The site on dihydroorotate dehydrogenase, here a sequence from a flowering plant, sets a mixed chemical problem. Phenylalanines and other greasy side chains offer a surface that rewards burial away from water. Around them lie serines, lysines, acidic residues and exposed backbone, which lose their hydrogen bonds to water when covered and need partners in return. A binder must therefore supply oily surface and polar groups, each in the right place. Everything below, from the structures to the effects on binding, was computed; nothing was measured in the laboratory.

Target sequence: MASEDGVSKAEEFVYRISTANEWEELQKNGSVFGGELDKSSGFIHLSNLHQVQATLQNFFLNTKVDLYLLQIDAKKLGDGLVYEAMDGANSYPHFYGPSRSFSPLPLNAVTKAEKLSILDGRFKCSLLD

Starting binder sequence: QPEKEAAEAAYAILLALLKFLRKEREEYRRRGDDESVDKVTRIIPKLSLVAYGLQMFLMSLEQ

Backbone model:
């Protein structure tokens, strides 16, 4: 049964704004459970590209912490990728394990990782072009 | 900063609530209370989105 209605967009990529420490952990261990919010929620918080752009613009122009933007292949996350929203608008991609369990984000799903830099009050990396 | 302290307190409470709800859901599963499992499962991502906004706000104040 095909589910290509207007609810499930066929996004090729989803994204994660990671700290340098999280990106290092992911590379070292092959997977990462994320931060305290992810662990408390029981899923990995991800974003679509527009949500990344808004988040970076609205919150991170003055950050002192090194950030990486991870591009993640949605197909590699498979049925674990679920779009959820507070009120049915502006849904966010969340990554779950089987039966809504908590599974770590796998390194093999990451297709690109780029350090974010700031130029003229805007974040610069090739993924945001 | 009073607004930073308020946001930190709210964030901590939301994380604790998320952990509590996940623990409570496991108990509902053990009892076979599928209705309560379903309700908690729908609430958790909504609460986590509120906490996510607080997380972003708090990180923006790190100067």
């Amino acid at each position: 049964m095909a589910s290509e209605d207007g609810v499930s967009k066929a996004e090729e990529f989803v994204y994660r704004i990671s700290t340098a420490n999280e990106w290092e952990e992911l590379q070292k261990n092959g997977s990462v459970f994320g931060g305290e919010l992810d662990k408390s929620s029981g899923f990995i918080h991800l974003s679509n590209l527009h949500q990344v752009q808004a988040t970076l613009q609205n919150f991170f122009l003055n950050t002192k912490v090194d950030l990486y933007l991870l591009q993640i292949d949605a197909k590699k996350l498979g049925d674990g990728l679920v779009y959820e929203a507070m009120d049915g608008a502006n849904s966010y991609p969340h990554f779950y394990g089987p039966s809504r369990s908590f599974s770590p984000l796998p390194l093999n799903a990451v297709t690109k990782a780029e350090k974010l830099s700031i130029l003229d009050g805007r974040f610069k990396c090739s993924l945001l072009d | 900063q009073p607004e930073k302290e308020a946001a930190e307190a709210a964030y901590a409470i939301l994380l604790a609530l998320l952990k509590f709800l996940r623990k409570e859901r496991e108990e509902y599963r053990r009892r076979g209370d599928d209705e309560s499992v379903d309700k908690v499962t729908r609430i958790i991502p909504k609460l986590s989105l509120v906490a996510y906004g607080l997380q972003m706000f708090l990180m923006s104040l790190e100067q």

The starting binder, a minibinder, laid two helices on the target. In the first, L15, L18, K19 and R22 faced target residues E36 to G42. In the second, residues from P45 to S60 ran from the target's F43, M86 and Y92 across L37 to F59 and F60. Each mutant below carried one change and was compared with the parent, meaning the best design up to that point.

### Mutant 1: K19R

The change was K to R at position 19, in the binder's first helix. K19 lay against the target's S40 without hydrogen bonding to it. The mutant scored above the parent and became the new parent. R19 kept the contact with S40 and added a hydrogen bond to it, while the binder's A51 came to rest on the target's L37. Arginine has more hydrogen-bonding groups than lysine, which probably helped beside a serine.

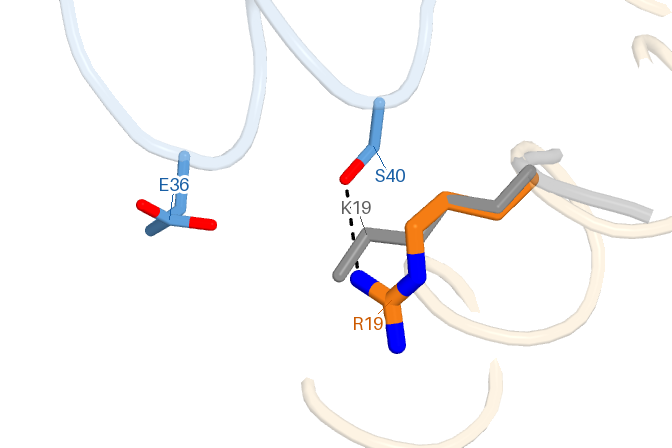
K19R in the binder, with target residues E36 and S40; the old side chain is gray, the new one orange and the target's residues blue. Each close-up shows one of several predicted models, with close polar atoms joined by dashes; only those that persist from model to model count as bonds in the text.

### Mutant 2: Q55E

Next came Q to E at position 55, in the second helix, where Q55 touched the target's L37. The calculation strongly disfavored this change, and the parent was kept. E55 reached G35 and hydrogen bonded to the backbone of E36 and L37, but the whole binder shifted. The first helix lost contacts: L15 with E36, and L18 and R19 with S40. The new negative charge close to the target's acidic E36 may have been part of the problem.

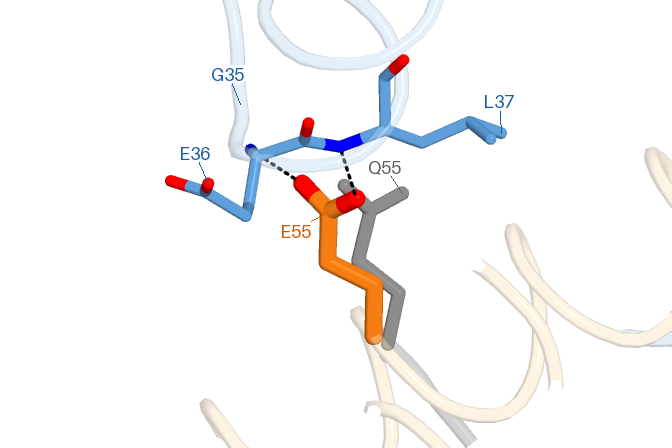
Q55E in the binder, with target residues G35, E36 and L37.

### Mutant 3: I44D

At position 44, near the start of the second helix, I was replaced by D. I44 made only glancing contact with the target's S41 and F43. The mutant ranked far lower than the parent and was dropped. D44 had no lasting contact with the target, and the binder again settled in a different position. L15, L18 and R19 lost contacts with S40, although R22 gained a hydrogen bond to S41 and Y52 one to the backbone of I17. Swapping an oily side chain for a charged one at the edge of the interface is the likely cause.

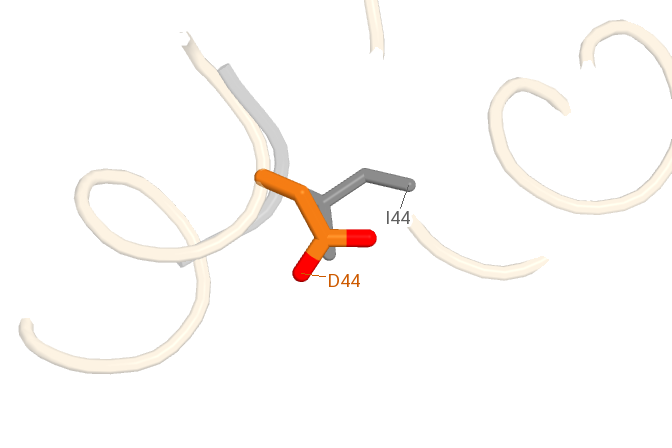
I44D in the binder, with no target residue close enough to be drawn.

### Mutant 4: Q55G

Position 55 was changed again, this time from Q to G, which removed the side chain that touched the target's L37. This mutant was predicted to bind worse than the parent, though the drop was smaller than with E at the same position. G55 had no steady contact with the target. Elsewhere, K46 lost its hydrogen bond to the backbone of M86, and A51 no longer touched L37. Losing the contact with L37 probably cost binding, and glycine also tends to loosen a helix.

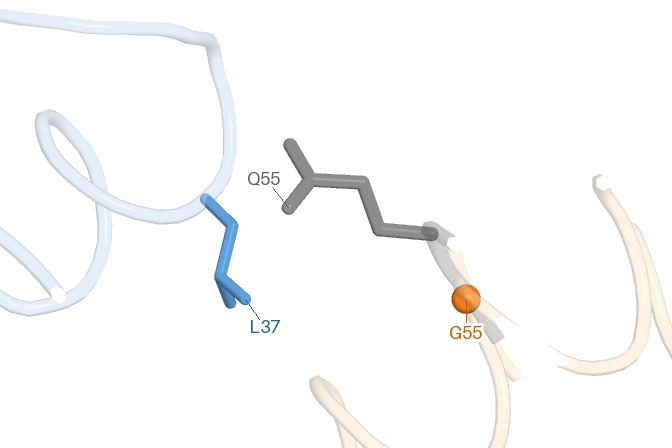
Q55G in the binder, with target residue L37.

### Mutant 5: G53P

The change was G to P at position 53, in the second helix, where G53 only brushed the target's F59. This one was predicted to be helpful, and it was carried forward, so the parent now held both R19 and P53. P53 sat firmly against F59, and the binder's M59 picked up a contact with the target's T19. Proline offers an aromatic ring more nonpolar surface than glycine does, which fits the gain.

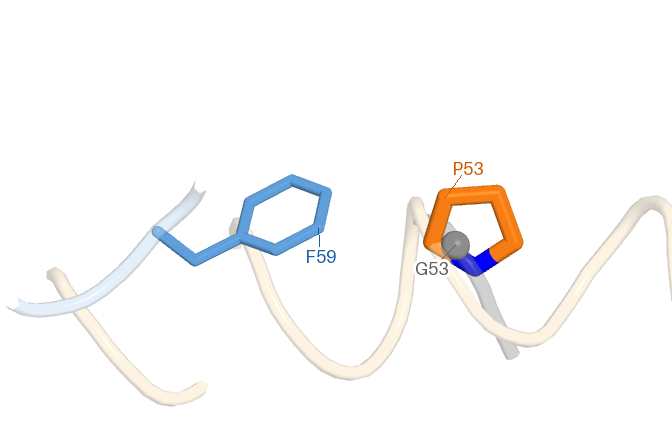
G53P in the binder, with target residue F59.

### Mutant 6: Y11F

Y to F at position 11 removed a hydroxyl group from the first helix. Y11 rested on the target's L37. The mutant ranked level with the parent, which was retained. F11 held the same contact with L37. Small exchanges occurred elsewhere: L18 and I44 reached S41, while M59 let go of T19. The aromatic ring seems to do the work here, since the hydroxyl made no hydrogen bond to the target in the parent.

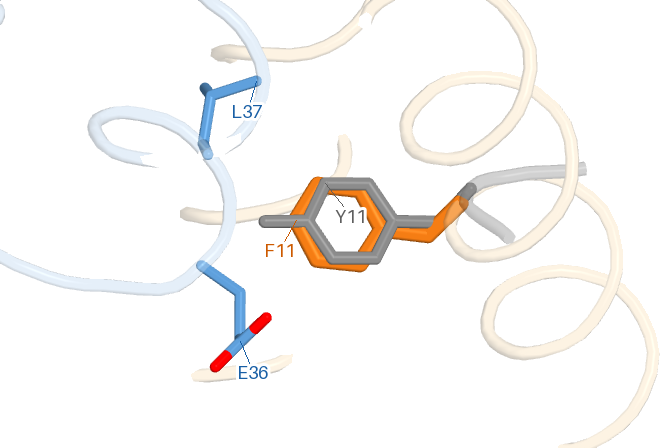
Y11F in the binder, with target residues E36 and L37.

### Mutant 7: I43A

I to A at position 43 trimmed a side chain in the second helix that had no steady contact with the target. The change was predicted to be harmless, neither gaining nor losing ground, and the parent stayed. A43 made no steady contact either, while its neighbors I44 and S48 moved onto the target's S41 and F43. With no direct contact to lose, a neutral result is unsurprising.

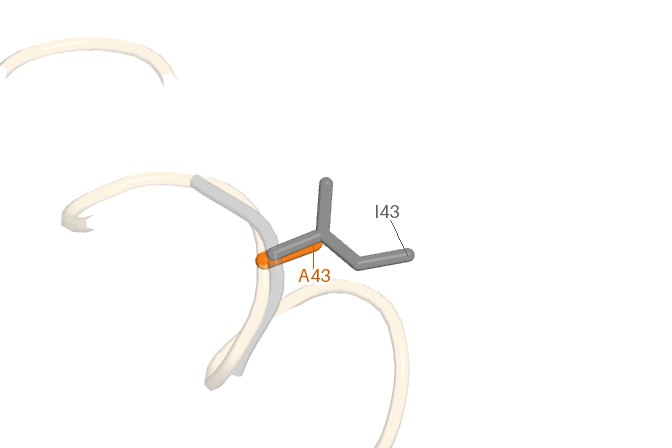
I43A in the binder, with no target residue close enough to be drawn.

### Mutant 8: S60A

Near the end of the second helix, S was changed to A at position 60. S60 touched the target's F59 and F60. The mutant scored about the same as the parent and did not replace it. A60 kept F60 but gave up F59, and its backbone hydrogen bonded to T63. Serine and alanine are close in size, so either probably fits beside these rings.

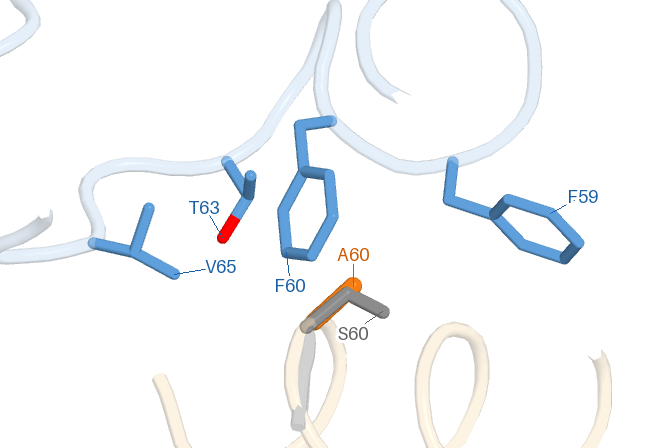
S60A in the binder, with target residues F59, F60, T63 and V65.

### Mutant 9: Q63D

The last residue of the binder, in a loop, went from Q to D at position 63. Q63 had only a loose brush with the target's K64 and D66. The calculation neither favored nor disfavored the mutant, so the parent stood. D63 made no steady contact, even with K64 of opposite charge nearby. The chain end had little hold on the target to begin with, which may be why the change mattered so little.

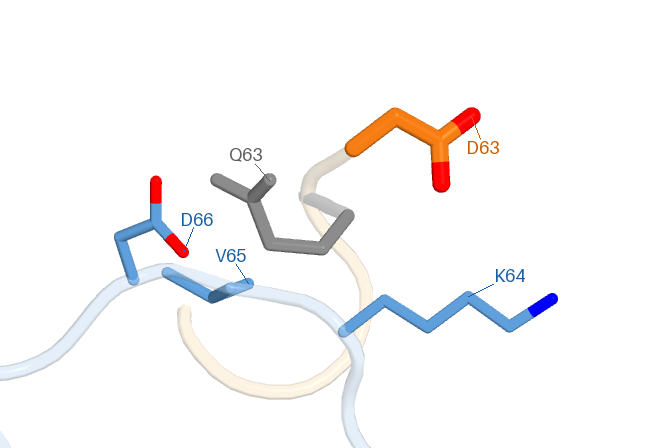
Q63D in the binder, with target residues K64, V65 and D66.

### Mutant 10: L15I

In the first helix, L was replaced by I at position 15. L15 nestled against the target's E36, L37 and S40. The mutant ranked on a par with the parent, which was kept. I15 touched the same three residues, and the binder's R19 formed a salt bridge with E36. The two side chains are equally oily and alike in size, so the match is easy to understand. The added salt bridge did not lift the ranking.

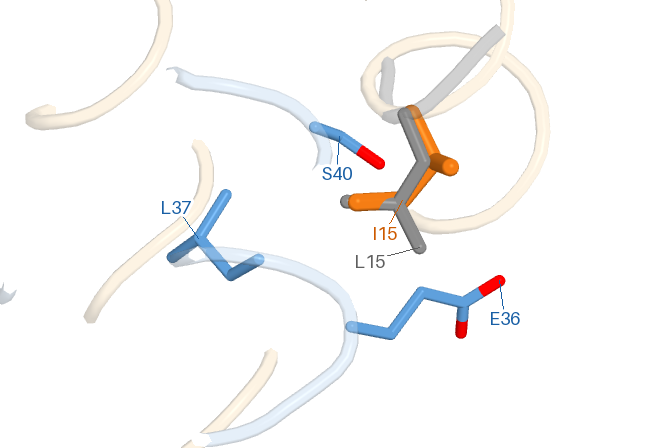
L15I in the binder, with target residues E36, L37 and S40.

### Mutant 11: R22N

The change at position 22, in the first helix, was R to N. R22 hydrogen bonded to the backbone of the target's K39 and lay over S41 and G42. The mutant scored below the parent and was set aside. N22 hydrogen bonded to the backbone of S40 instead, but its contacts with S41 and G42 were gone. S48 gained a hydrogen bond to S41, which did not make up the difference. The shorter side chain probably covers too little of the target here.

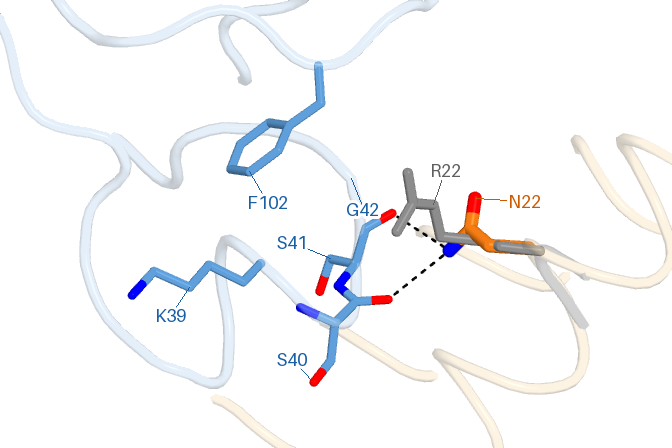
R22N in the binder, with target residues K39, S40, S41, G42 and F102.

### Mutant 12: Q63A

Position 63 was tested once more, with Q changed to A in place of a side chain that only grazed the target's K64 and D66. The result was predicted to be harmless, with no real change in rank, and the parent remained. A63 rested on K64 and V65. Like the aspartate tried earlier, alanine left the prediction where it was, which again suggests that this end contributes little.

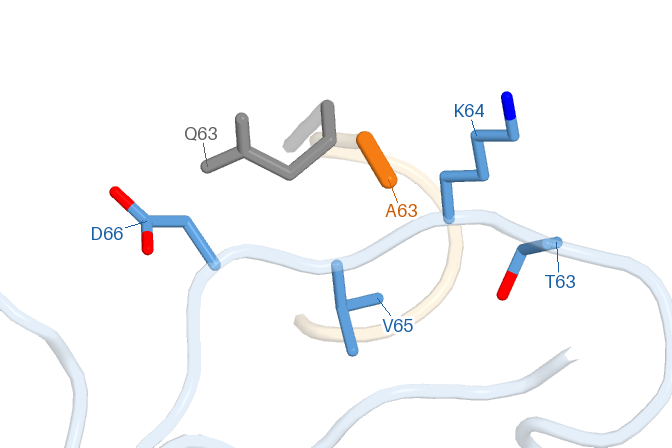
Q63A in the binder, with target residues T63, K64, V65 and D66.

### Mutant 13: F57R

F to R at position 57 put a charged side chain in the second helix where an aromatic ring had lain against the target's F59. The mutant was predicted to bind as well as the parent, no better and no worse, and was not carried forward. R57 still lay against F59. Arginine has a long carbon chain and a flat end group that can both rest on an aromatic ring, a plausible reason for the even result.

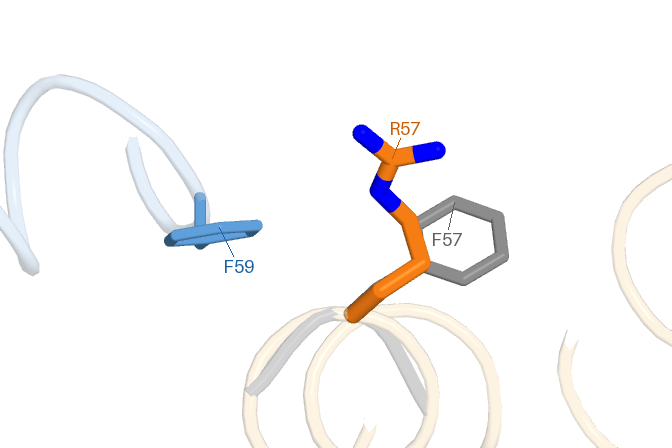
F57R in the binder, with target residue F59.

### Mutant 14: L49Y

In the second helix, L was exchanged for Y at position 49. L49 filled a spot among the target's A85, M86, Y92 and H94. The calculation heavily disfavored the mutant, and the parent was kept. Y49 hydrogen bonded to D87 and Y92 and touched M86, but lost A85 and H94. The new hydrogen bonds evidently did not compensate. Tyrosine's larger, more polar side chain may suit this spot poorly, though the contacts alone do not explain so large a drop.

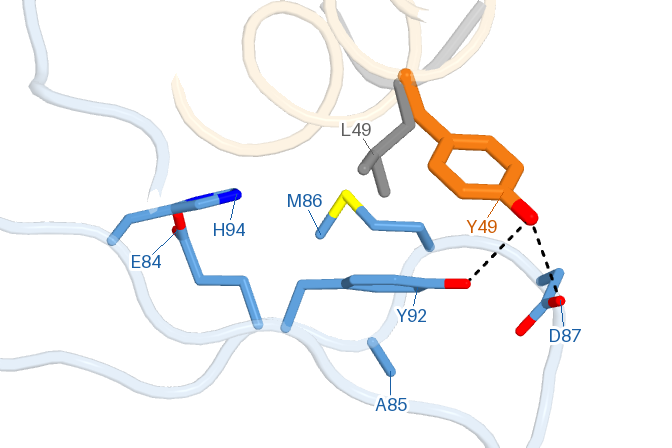
L49Y in the binder, with target residues E84, A85, M86, D87, Y92 and H94.

### Mutant 15: L15H

Position 15 came up again, now with L changed to H, at the place where L15 met the target's E36, L37 and S40. This was predicted to be very harmful, and the parent held its place. H15 touched all three residues and even hydrogen bonded to S40. Farther away, Y11 lost L37, M56 lost T55 and F57 lost F59. A polar ring is probably a poor substitute for an oily side chain here, whatever hydrogen bond it forms.

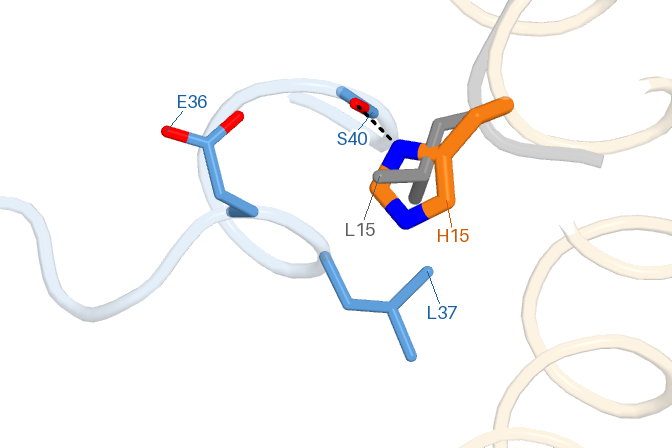
L15H in the binder, with target residues E36, L37 and S40.

### Mutant 16: S60L

The change was S to L at position 60, where S60 touched the target's F59 and F60. The mutant ranked far below the parent and was rejected. L60 kept F59 but lost F60, and elsewhere Y11 came off L37 and M59 came off T19. Leucine is oily, as the neighboring rings might seem to want, but it is much bulkier than serine or alanine, and size is the likelier fault.

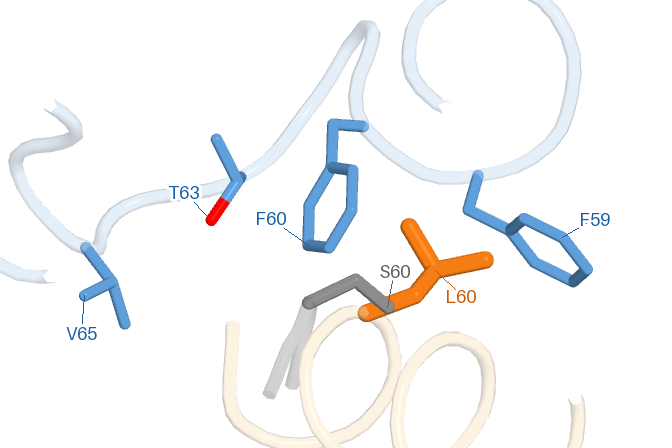
S60L in the binder, with target residues F59, F60, T63 and V65.

### The best design

The best design overall was the parent with two changes from the start, K19R and G53P. It is predicted to bind better than the starting binder.

Final binder sequence: QPEKEAAEAAYAILLALLRFLRKEREEYRRRGDDESVDKVTRIIPKLSLVAYPLQMFLMSLEQ

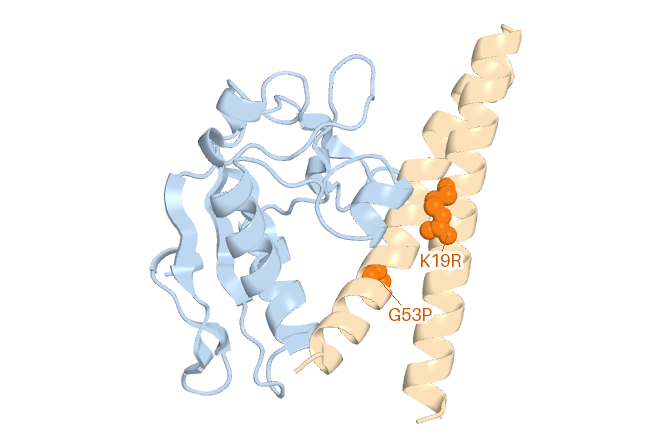
The whole final complex, with the target pale blue, the binder pale orange and the side chains that differ from the start shown as orange spheres.

### What this target wants from a binder

The predictions favor a first helix that combines an oily contact with long, basic side chains. Position 15 wants an aliphatic residue, leucine or isoleucine, against the target's E36, L37 and S40; histidine was strongly disfavored. Arginine was preferred to lysine at 19, beside S40, and to asparagine at 22, where it reaches the backbone of K39. At 11, an aromatic ring on L37 is enough, with or without a hydroxyl.

In the second helix, position 49 favors leucine over tyrosine among A85, M86, Y92 and H94. Position 55 favors neutral glutamine on L37: glycine was worse, and glutamate much worse. Proline suits 53, against F59, and a small residue suits 60, where leucine was heavily penalized. Aspartate should be avoided at 44. Positions 43, 57 and 63 tolerated the changes tried, so they offer room to adjust other properties.

The broader lesson is that a new hydrogen bond is no guarantee of a better binder. Glutamate at 55, tyrosine at 49 and histidine at 15 all gained hydrogen bonds, yet all were predicted to be much worse.